# Tuning a nanobody against an anti-sigma factor antagonist

The starting design is a nanobody that rests its three binding loops, the CDRs, against helices and neighboring loops of a bacterial anti-sigma factor antagonist. All structures and outcomes here come from computer prediction, and none has been checked by experiment.

Target sequence: MTVSLRGTREVRDKYQIFRLTGLLDAFSEPTFCKVIEGYVEQGPKDVIISLAQIDFIDSSGLGALVKLVKKAKTEGGSLQIVTNARVTQTVKLVRLEKFFSLRSTLEAAIEYLEKA

Starting nanobody: QVQLQESGGGLVQPGGSLRLSCAASGFDFSNSIVSWVRQAPGEGREWVSSIFPDSDFKWYADSVKGRFTIARDNVKNTLYLLMDSLKSDDTAVYYCAKYSGTRGGRSGYYWGQGTQVTVSS

Structure prediction before any mutation:
Amino acid sequence: MTVSLRGTREVRDKYQIFRLTGLLDAFSEPTFCKVIEGYVEQGPKDVIISLAQIDFIDSSGLGALVKLVKKAKTEGGSLQIVTNARVTQTVKLVRLEKFFSLRSTLEAAIEYLEKA
Amino acid sequence: QVQLQESGGGLVQPGGSLRLSCAASGFDFSNSIVSWVRQAPGEGREWVSSIFPDSDFKWYADSVKGRFTIARDNVKNTLYLLMDSLKSDDTAVYYCAKYSGTRGGRSGYYWGQGTQVTVSS
């Protein structure tokens, strides 16, 4: 196995936070999607996914994020994405920047959800 | 190697319709994000529309939303753009593009040769 994705989960009253490191690609995204979808079904419906420490994302990873945006909305919540320069560049190249709720920092994402 | 060949452009009156096609080869088309991008004379390239491998997810520039439809045929490895209610502002060379974001490789798009669309009375 030459690629890996790792993450942590933090649960707050009204939202939950996932912090990811590594590669979000065709190898990692199926398990990533399944795990996050399960937590959205069973826990808080507003979700922050931090990609601040992600090294790479491809079209499969972007597809996973699209699926999770739709899942959170179906459950009555939302998905905030904390980005980095590489992720932002990728999202802009495929023109999804207005589809995703991108935040520059975890603190900005938390502030957004706590004021909504 | 990646090959993208556009066709279906031409001269059309305002309010008219055209269907563009893009024959794709040399890559896994059915698992790729593919796009239409256009370039008007003297302008930079303008993104028009993209479609995911899952043809249920597609998106459009505000300037074409409601008038253009992107579609794909993964059996024929063909991307389409159905253009309705064409305006003079839609005059451009239209390119088929494939996103490339491999680890360790260049991020960006592979481009076709383009097909000219001219909307003129």
């Amino acid at each position: 196995m030459t690629v890996s994705l790792r993450g942590t989960r933090e649960v707050r009253d009204k939202y939950q936070i996932f912090r990811l490191t590594g590669l979000l690609d065709a190898f990692s995204e199926p398990t990533f999607c399944k795990v996050i979808e399960g937590y959205v079904e069973q826990g808080p419906k507003d979700v922050i996914i931090s990609l601040a420490q992600i090294d790479f994302i491809d079209s499969s990873g972007l597809g996973a994020l699209v699926k999770l945006v739709k899942k959170a909305k179906t459950e009555g919540g939302s998905l905030q994405i904390v980005t980095n320069a590489r992720v932002t560049q990728t999202v802009k190249l495929v023109r999804l920047e207005k589809f995703f709720s991108l935040r520059s920092t975890l603190e900005a994402a938390i502030e957004y959800l706590e004021k909504a | 190697q990646v090959q993208l060949q556009e066709s279906g452009g031409g001269l059309v009156q305002p309010g008219g319709s055209l269907r563009l096609s893009c024959a794709a080869s040399g890559f896994d088309f059915s698992n790729s994000i593919v796009s239409w991008v256009r370039q008007a004379p003297g302008e930079g390239r303008e993104w028009v529309s993209s479609i995911f491998p899952d043809s249920d997810f597609k998106w459009y520039a505000d300037s074409v939303k409601g008038r253009f439809t992107i579609a794909r045929d993964n059996v024929k490895n063909t991307l389409y753009l159905l253009m309705d209610s064409l305006k003079s502002d839609d005059t451009a060379v239209y390119y088929c593009a494939k996103y490339s974001g491999t680890r360790g490789g260049r991020s960006g798009y592979y481009w076709g040769q383009g097909t000219q669309v001219t909307v003129s009375s």

Residues are numbered sequentially along each chain, not by an antibody scheme. In CDR2, the binder's Phe52 and Phe57 cover a largely hydrophobic patch around target Val66 and Leu96, while Trp59 hydrogen-bonds to the backbone of target Val94 and Arg95. Framework Trp47 also meets that arginine, and Ile33 of CDR1 touches target Ser59 and Val94. In CDR3, Tyr99 and Tyr109 gather at target Leu93, and Arg103 reaches target Leu23 and Phe56.

## 1. Ile33His

Q: Ile33 in CDR1 sits against target Ser59 and Val94. What happens with histidine there?

A: The mutant ranks worse than the starting design and cannot be placed reliably on the target. A polar ring is probably a poor substitute for an aliphatic chain beside a valine.

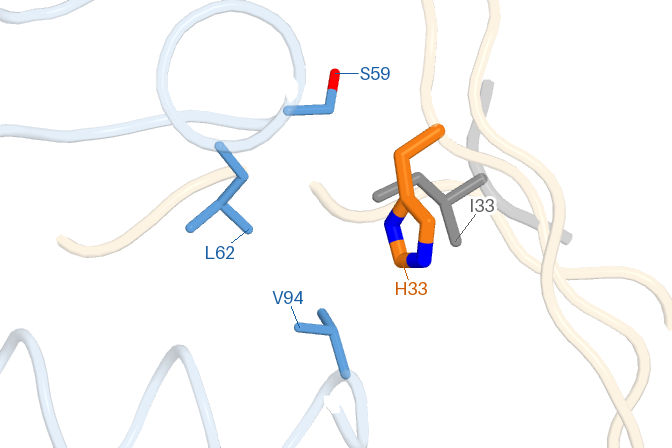
Ile33His, with the old side chain in gray, the new one in orange, and target Ser59, Leu62 and Val94 in blue. These views use one predicted model apiece and draw its polar contacts as dashes; the discussion ignores those that don't recur across predictions.

## 2. Phe57Gln

Q: Phe57 in CDR2 contacts target Val66, Lys70, Leu96 and Phe99. How does glutamine compare?

A: It scores below the start, with no dependable binding geometry. A flexible amide likely covers this greasy patch less well than a phenyl ring.

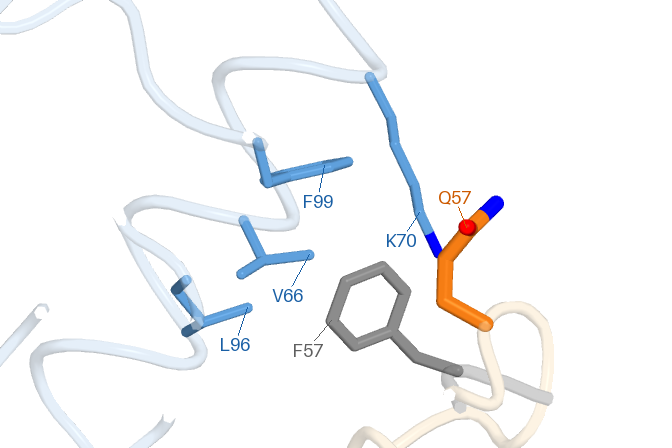
Phe57Gln beside target Val66, Lys70, Leu96 and Phe99.

## 3. Phe57Tyr

Q: What if the binder's Phe57, lying against target Val66, Lys70, Leu96 and Phe99, gains a hydroxyl to become tyrosine?

A: This is predicted to be damaging, and the nanobody's placement becomes uncertain. The hydroxyl may crowd the patch or be buried without a hydrogen-bond partner.

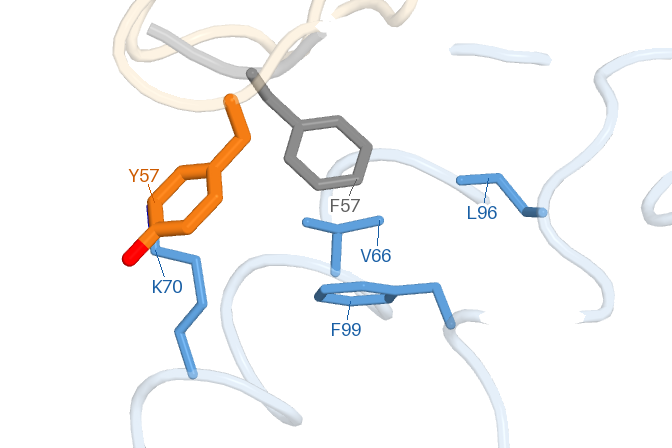
Phe57Tyr with target Val66, Lys70, Leu96 and Phe99.

## 4. Gly101Tyr

Q: Gly101 in CDR3 only grazes target Phe56. What does a tyrosine do here?

A: It ranks about the same as the start, so glycine stays. The ring contacts target Phe56, Asp58, Ser59 and Thr90, but the cost of covering polar groups or fitting in so much bulk may offset that packing. More contact does not automatically improve a design.

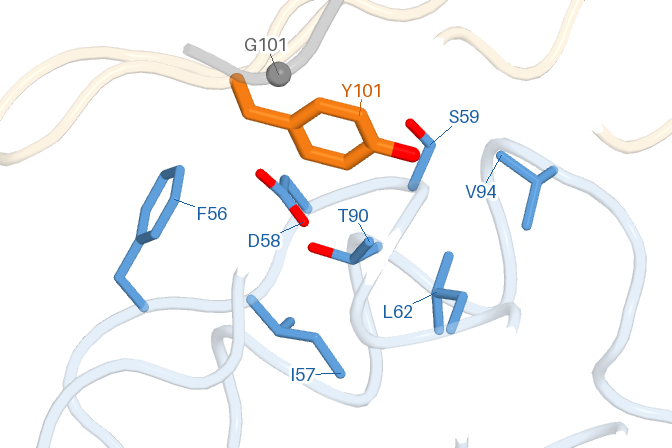
Gly101Tyr among target residues including Phe56, Asp58, Ser59 and Thr90.

## 5. Ser50Ile

Q: Ser50 in CDR2 makes no consistent contact with the target. How does isoleucine fare in its place?

A: The modelled interaction gets weaker, and no clear docking emerges. There is no lost serine contact to explain this, though a larger, branched residue might disturb neighboring binder side chains.

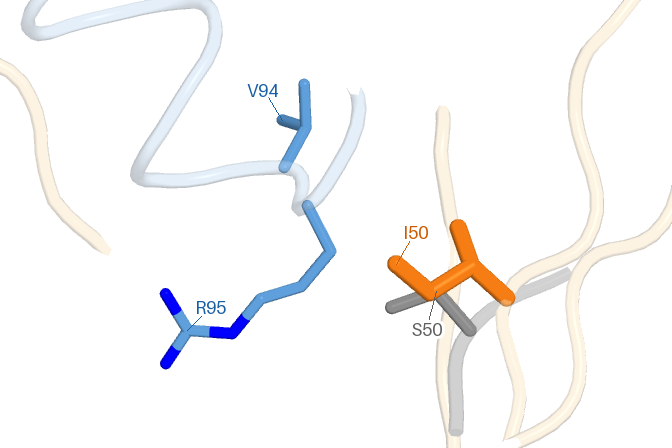
Ser50Ile near target Val94 and Arg95.

## 6. Phe57Leu

Q: Leucine is hydrophobic but has no ring. What follows when it replaces the binder's Phe57 against target Val66, Lys70, Leu96 and Phe99?

A: The design ranks worse than the start, and its position on the target is unresolved. Hydrophobicity alone seems insufficient, perhaps because the patch needs phenylalanine's reach and flat face.

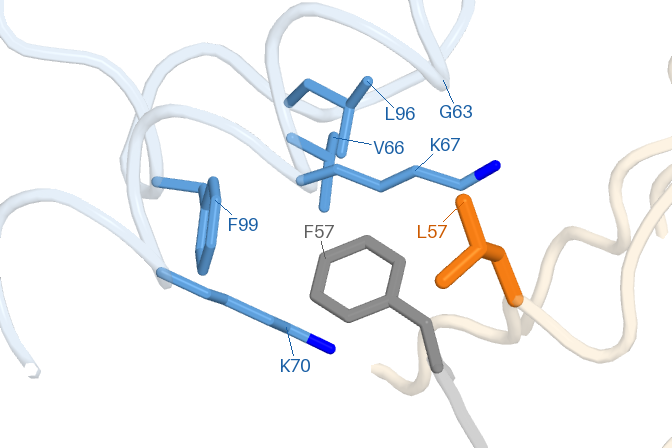
Phe57Leu with nearby target residues including Val66, Lys70, Leu96 and Phe99.

## 7. Phe52Trp

Q: Phe52 in CDR2 lies on target Leu62, Gly63, Val66 and Leu96. What comes of enlarging it to tryptophan?

A: The mutation is expected to hurt, and it yields no trustworthy arrangement of the complex. The double ring may be too bulky to sit so close to the target helix.

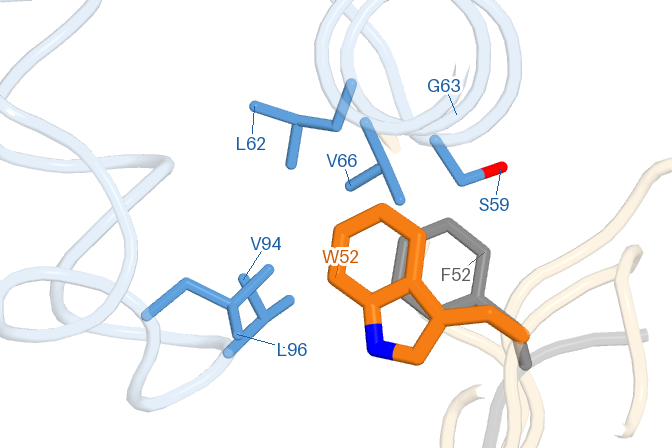
Phe52Trp and its target surroundings, including Leu62, Gly63, Val66 and Leu96.

## 8. Ile33Val

Q: Valine is one carbon smaller than the binder's Ile33, which touches target Ser59 and Val94. Does the swap matter?

A: It does: the mutant scores below the start. Its contacts cannot be assigned with confidence, but the shorter chain plausibly leaves a gap.

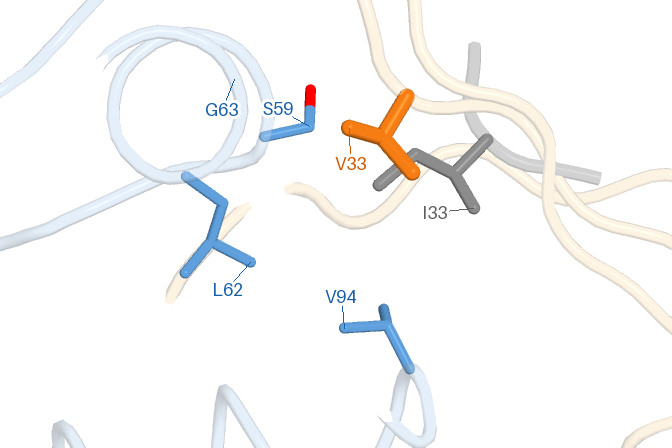
Ile33Val beside target Ser59, Leu62, Gly63 and Val94.

## 9. Arg103Leu

Q: Arg103 in CDR3 leans on target Leu23 and Phe56, both hydrophobic. How does leucine do there?

A: Leucine is predicted to be damaging and leaves the binding mode in doubt. Arginine's long chain and flat, charged tip can both lie against an aromatic ring, and leucine may lack the reach to replace them.

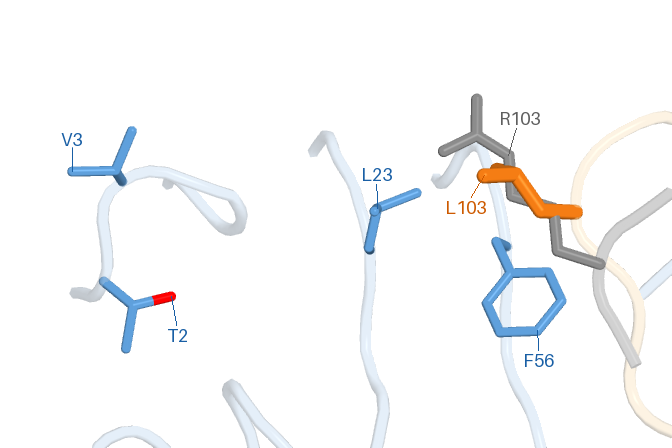
Arg103Leu with target Thr2, Val3, Leu23 and Phe56.

## 10. Phe57Arg

Q: What happens when arginine takes over from the binder's Phe57 next to target Val66, Lys70, Leu96 and Phe99?

A: It ranks worse, with no reliable placement, and the start remains the best design so far. A positive charge is probably unwelcome on a hydrophobic patch bordered by a lysine.

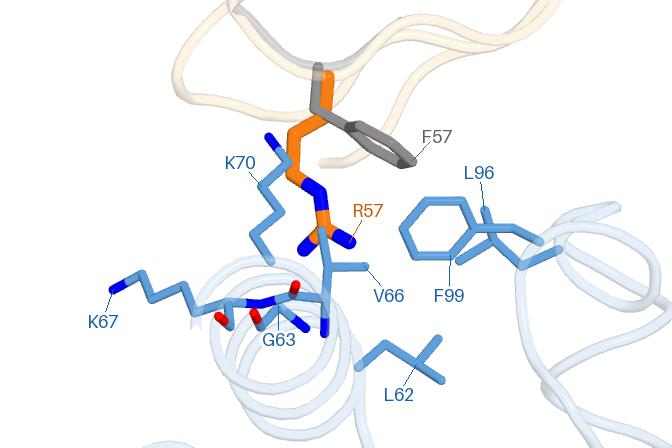
Phe57Arg laid onto the earlier design's pose, with target residues including Val66, Lys70, Leu96 and Phe99.

## 11. Ile33Leu

Q: Leucine has the same atoms as isoleucine, branched differently. What does it do in place of the binder's Ile33, against target Ser59 and Val94?

A: It scores above the start, and Ile33Leu is carried forward. Leucine touches the same target residues, so the contacts alone do not explain the gain. Moving the branch farther from the backbone may allow a more comfortable fit.

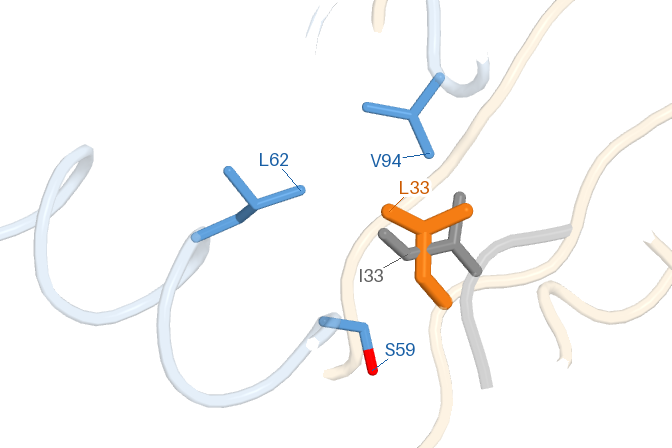
Ile33Leu beside target Ser59, Leu62 and Val94.

## 12. Ser55Pro

Q: Ser55 in CDR2 has no lasting contact with the target. What is the effect of proline, which restricts the backbone?

A: The mutant ranks worse than the Ile33Leu design. Proline makes no steady contact either, so the cause may lie in the shape of the loop.

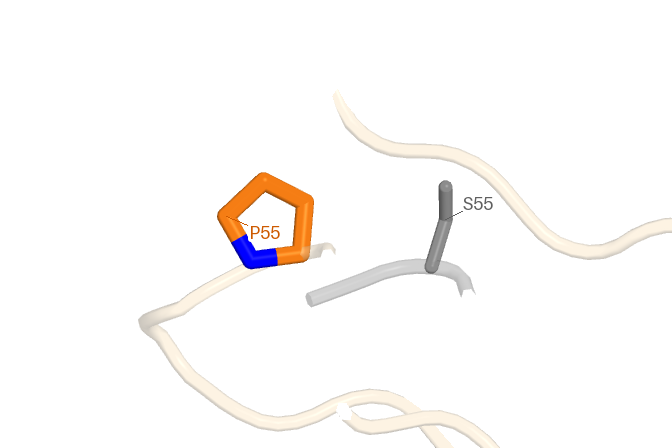
Ser55Pro, with no target residue close enough to be drawn.

## 13. Leu33Tyr

Q: The binder's Leu33 now rests on target Ser59 and Val94. How does tyrosine compare?

A: It scores far below the best design so far, and the complex has no well-defined geometry. Together with the histidine result, this suggests that the site suits a medium aliphatic chain better than a polar ring.

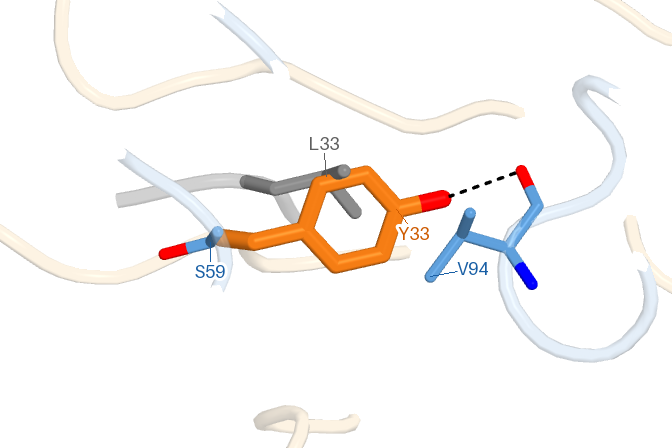
Leu33Tyr next to target Ser59 and Val94.

## 14. Asp54Pro

Q: Asp54 in CDR2 makes only glancing contact with target Lys70. What happens when it becomes proline?

A: The modelled interaction gets stronger, and Asp54Pro joins Ile33Leu. The nanobody shifts on the target, with Pro54 just brushing target Glu29 and Ser60. Binder Phe52 leaves target Leu62, Gly63 and Val66 for Val94, binder Pro53 meets target Ser59, and binder Trp59 reaches target Phe99. Since the new proline touches so little, it probably acts by reshaping or stiffening the loop.

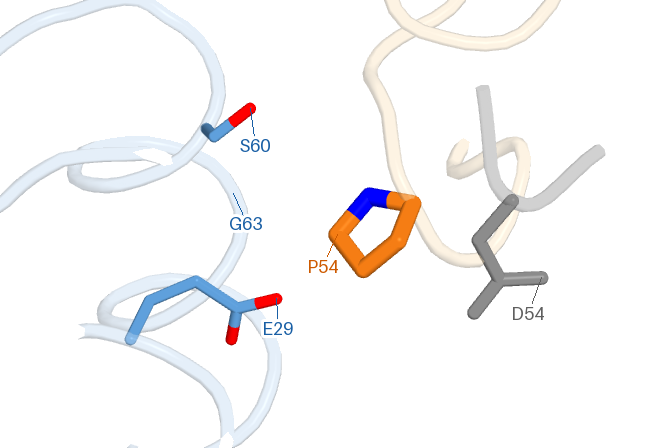
Asp54Pro, with the old binder laid onto the new pose, near target Glu29, Ser60 and Gly63.

## 15. Phe57Tyr

Q: In the shifted arrangement, the binder's Phe57 contacts target Val66, Lys70 and Phe99. How does tyrosine fare in this setting?

A: It ranks far worse than Ile33Leu/Asp54Pro and cannot be docked with confidence. The hydroxyl appears to be a poor fit for this patch in either arrangement.

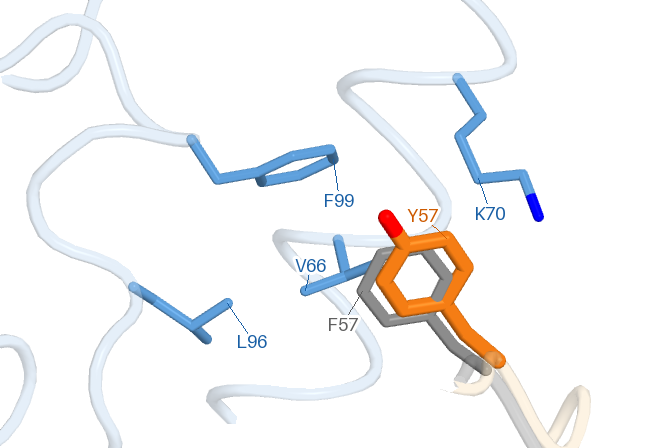
Phe57Tyr beside target Val66, Lys70, Leu96 and Phe99.

## 16. Gly101Ala

Q: The binder's Gly101 still only skims target Phe56. What does alanine's methyl group change?

A: It is predicted to be advantageous, and Gly101Ala is kept. Alanine now packs against target Phe56. It may fill a small gap and steady the loop without the costs of the much larger tyrosine, although tyrosine was tried in an earlier design.

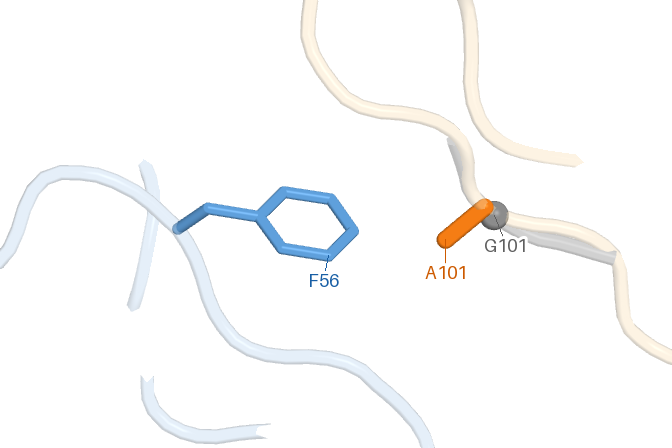
Gly101Ala next to target Phe56.

## 17. Phe52Leu

Q: The binder's Phe52 now sits on target Val94 and Leu96. What comes of changing it to leucine?

A: The mutant scores above the best design so far and takes its place. Leu52 settles against target Ser59, Leu62 and Gly63. Elsewhere, binder Phe57 regains target Leu96, binder Trp59 gains a hydrogen bond to the backbone of target Val94, and binder Ala101 reaches target Asp58. The contacts of binder Pro53 with target Ser59 and binder Trp59 with target Phe99 are lost. A smaller side chain may let the loop seat better on the helix, which would also fit the tryptophan result.

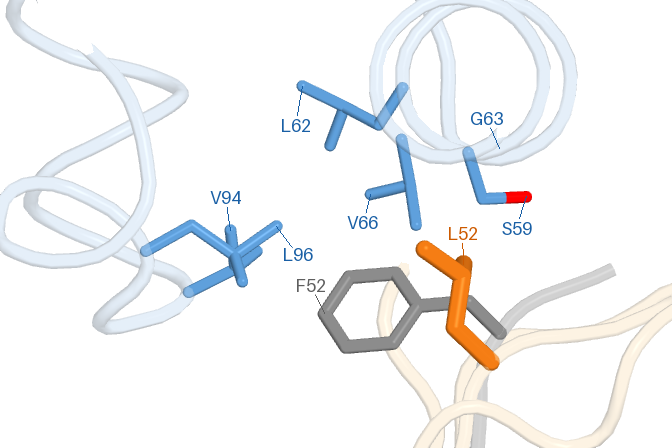
Phe52Leu among target Ser59, Leu62, Gly63, Val66, Val94 and Leu96.

## 18. Leu33Ile

Q: With CDR2 remodelled, the binder's Leu33 contacts target Val94. What if it returns to isoleucine?

A: The reversal is expected to hurt, so leucine stays. Isoleucine touches target Ser59 as well as Val94, while binder Leu52 loses target Ser59 and Leu62 and picks up Val66. The branching at position 33 may therefore influence how Leu52 meets the helix.

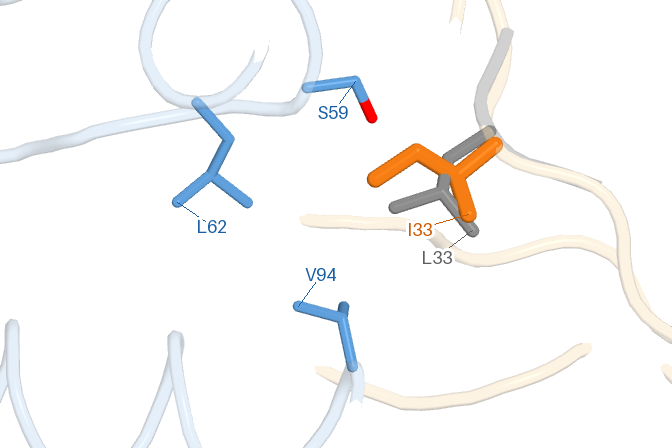
Leu33Ile with target Ser59, Leu62 and Val94.

## 19. Tyr109Glu

Q: Tyr109 in CDR3 lies against target Leu93 and hydrogen-bonds to its backbone. How does glutamate compare?

A: The modelled interaction gets weaker, and tyrosine is retained. Glutamate makes no persistent contact with the target. It is shorter, has no ring and normally cannot donate a hydrogen bond, which likely explains the loss.

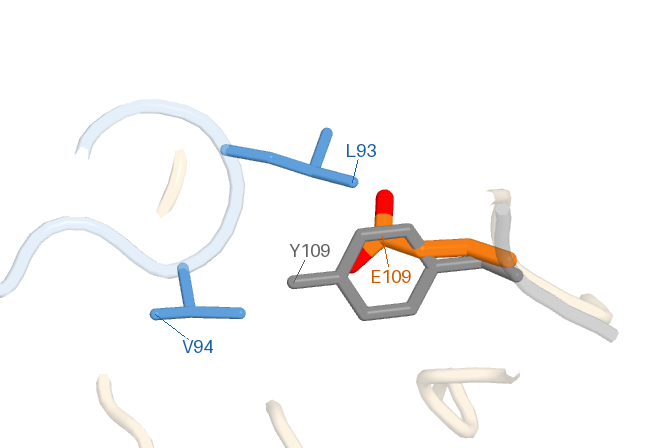
Tyr109Glu near target Leu93 and Val94.

## What this target wants from a binder

The best design overall is Ile33Leu/Phe52Leu/Asp54Pro/Gly101Ala. It ranks far better than the start, and its interface is predicted with confidence.

Final nanobody: QVQLQESGGGLVQPGGSLRLSCAASGFDFSNSLVSWVRQAPGEGREWVSSILPPSDFKWYADSVKGRFTIARDNVKNTLYLLMDSLKSDDTAVYYCAKYSATRGGRSGYYWGQGTQVTVSS

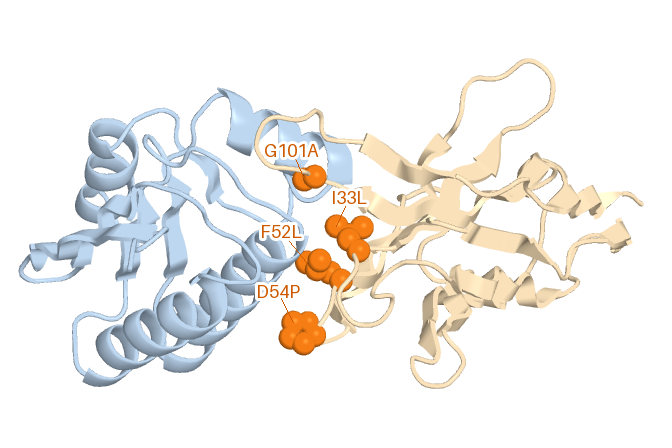
The whole final complex, with the target in pale blue, the binder in pale orange and the side chains of Ile33Leu/Phe52Leu/Asp54Pro/Gly101Ala as orange spheres.

The predictions favor hydrophobic side chains of closely matched size and shape. Binder position 57 prefers phenylalanine over every alternative tried for covering target Val66, Lys70, Leu96 and Phe99. Leucine is favored at 33, against target Val94, and at 52, against the target helix at Ser59, Leu62 and Gly63. A small alanine suits 101, beside target Phe56 and Asp58, and proline at 54 appears to help through loop shape.

Around that core, the predictions favor keeping binder Tyr109 on target Leu93, with its backbone hydrogen bond, and binder Arg103 on target Leu23 and Phe56. The binder's Trp47, Trp59 and Tyr99 also carry the modelled interface along target Leu93 to Leu96, with Trp59 bonding to the backbone, but no trial tests them.

On the binder, the predictions argue against polar, charged or smaller replacements at 57, polar rings or branching next to the backbone at 33, and extra bulk at 52. They also disfavor leucine at 103 and glutamate at 109. Even positions without steady target contact need care, since isoleucine at 50 and proline at 55 are both expected to hurt.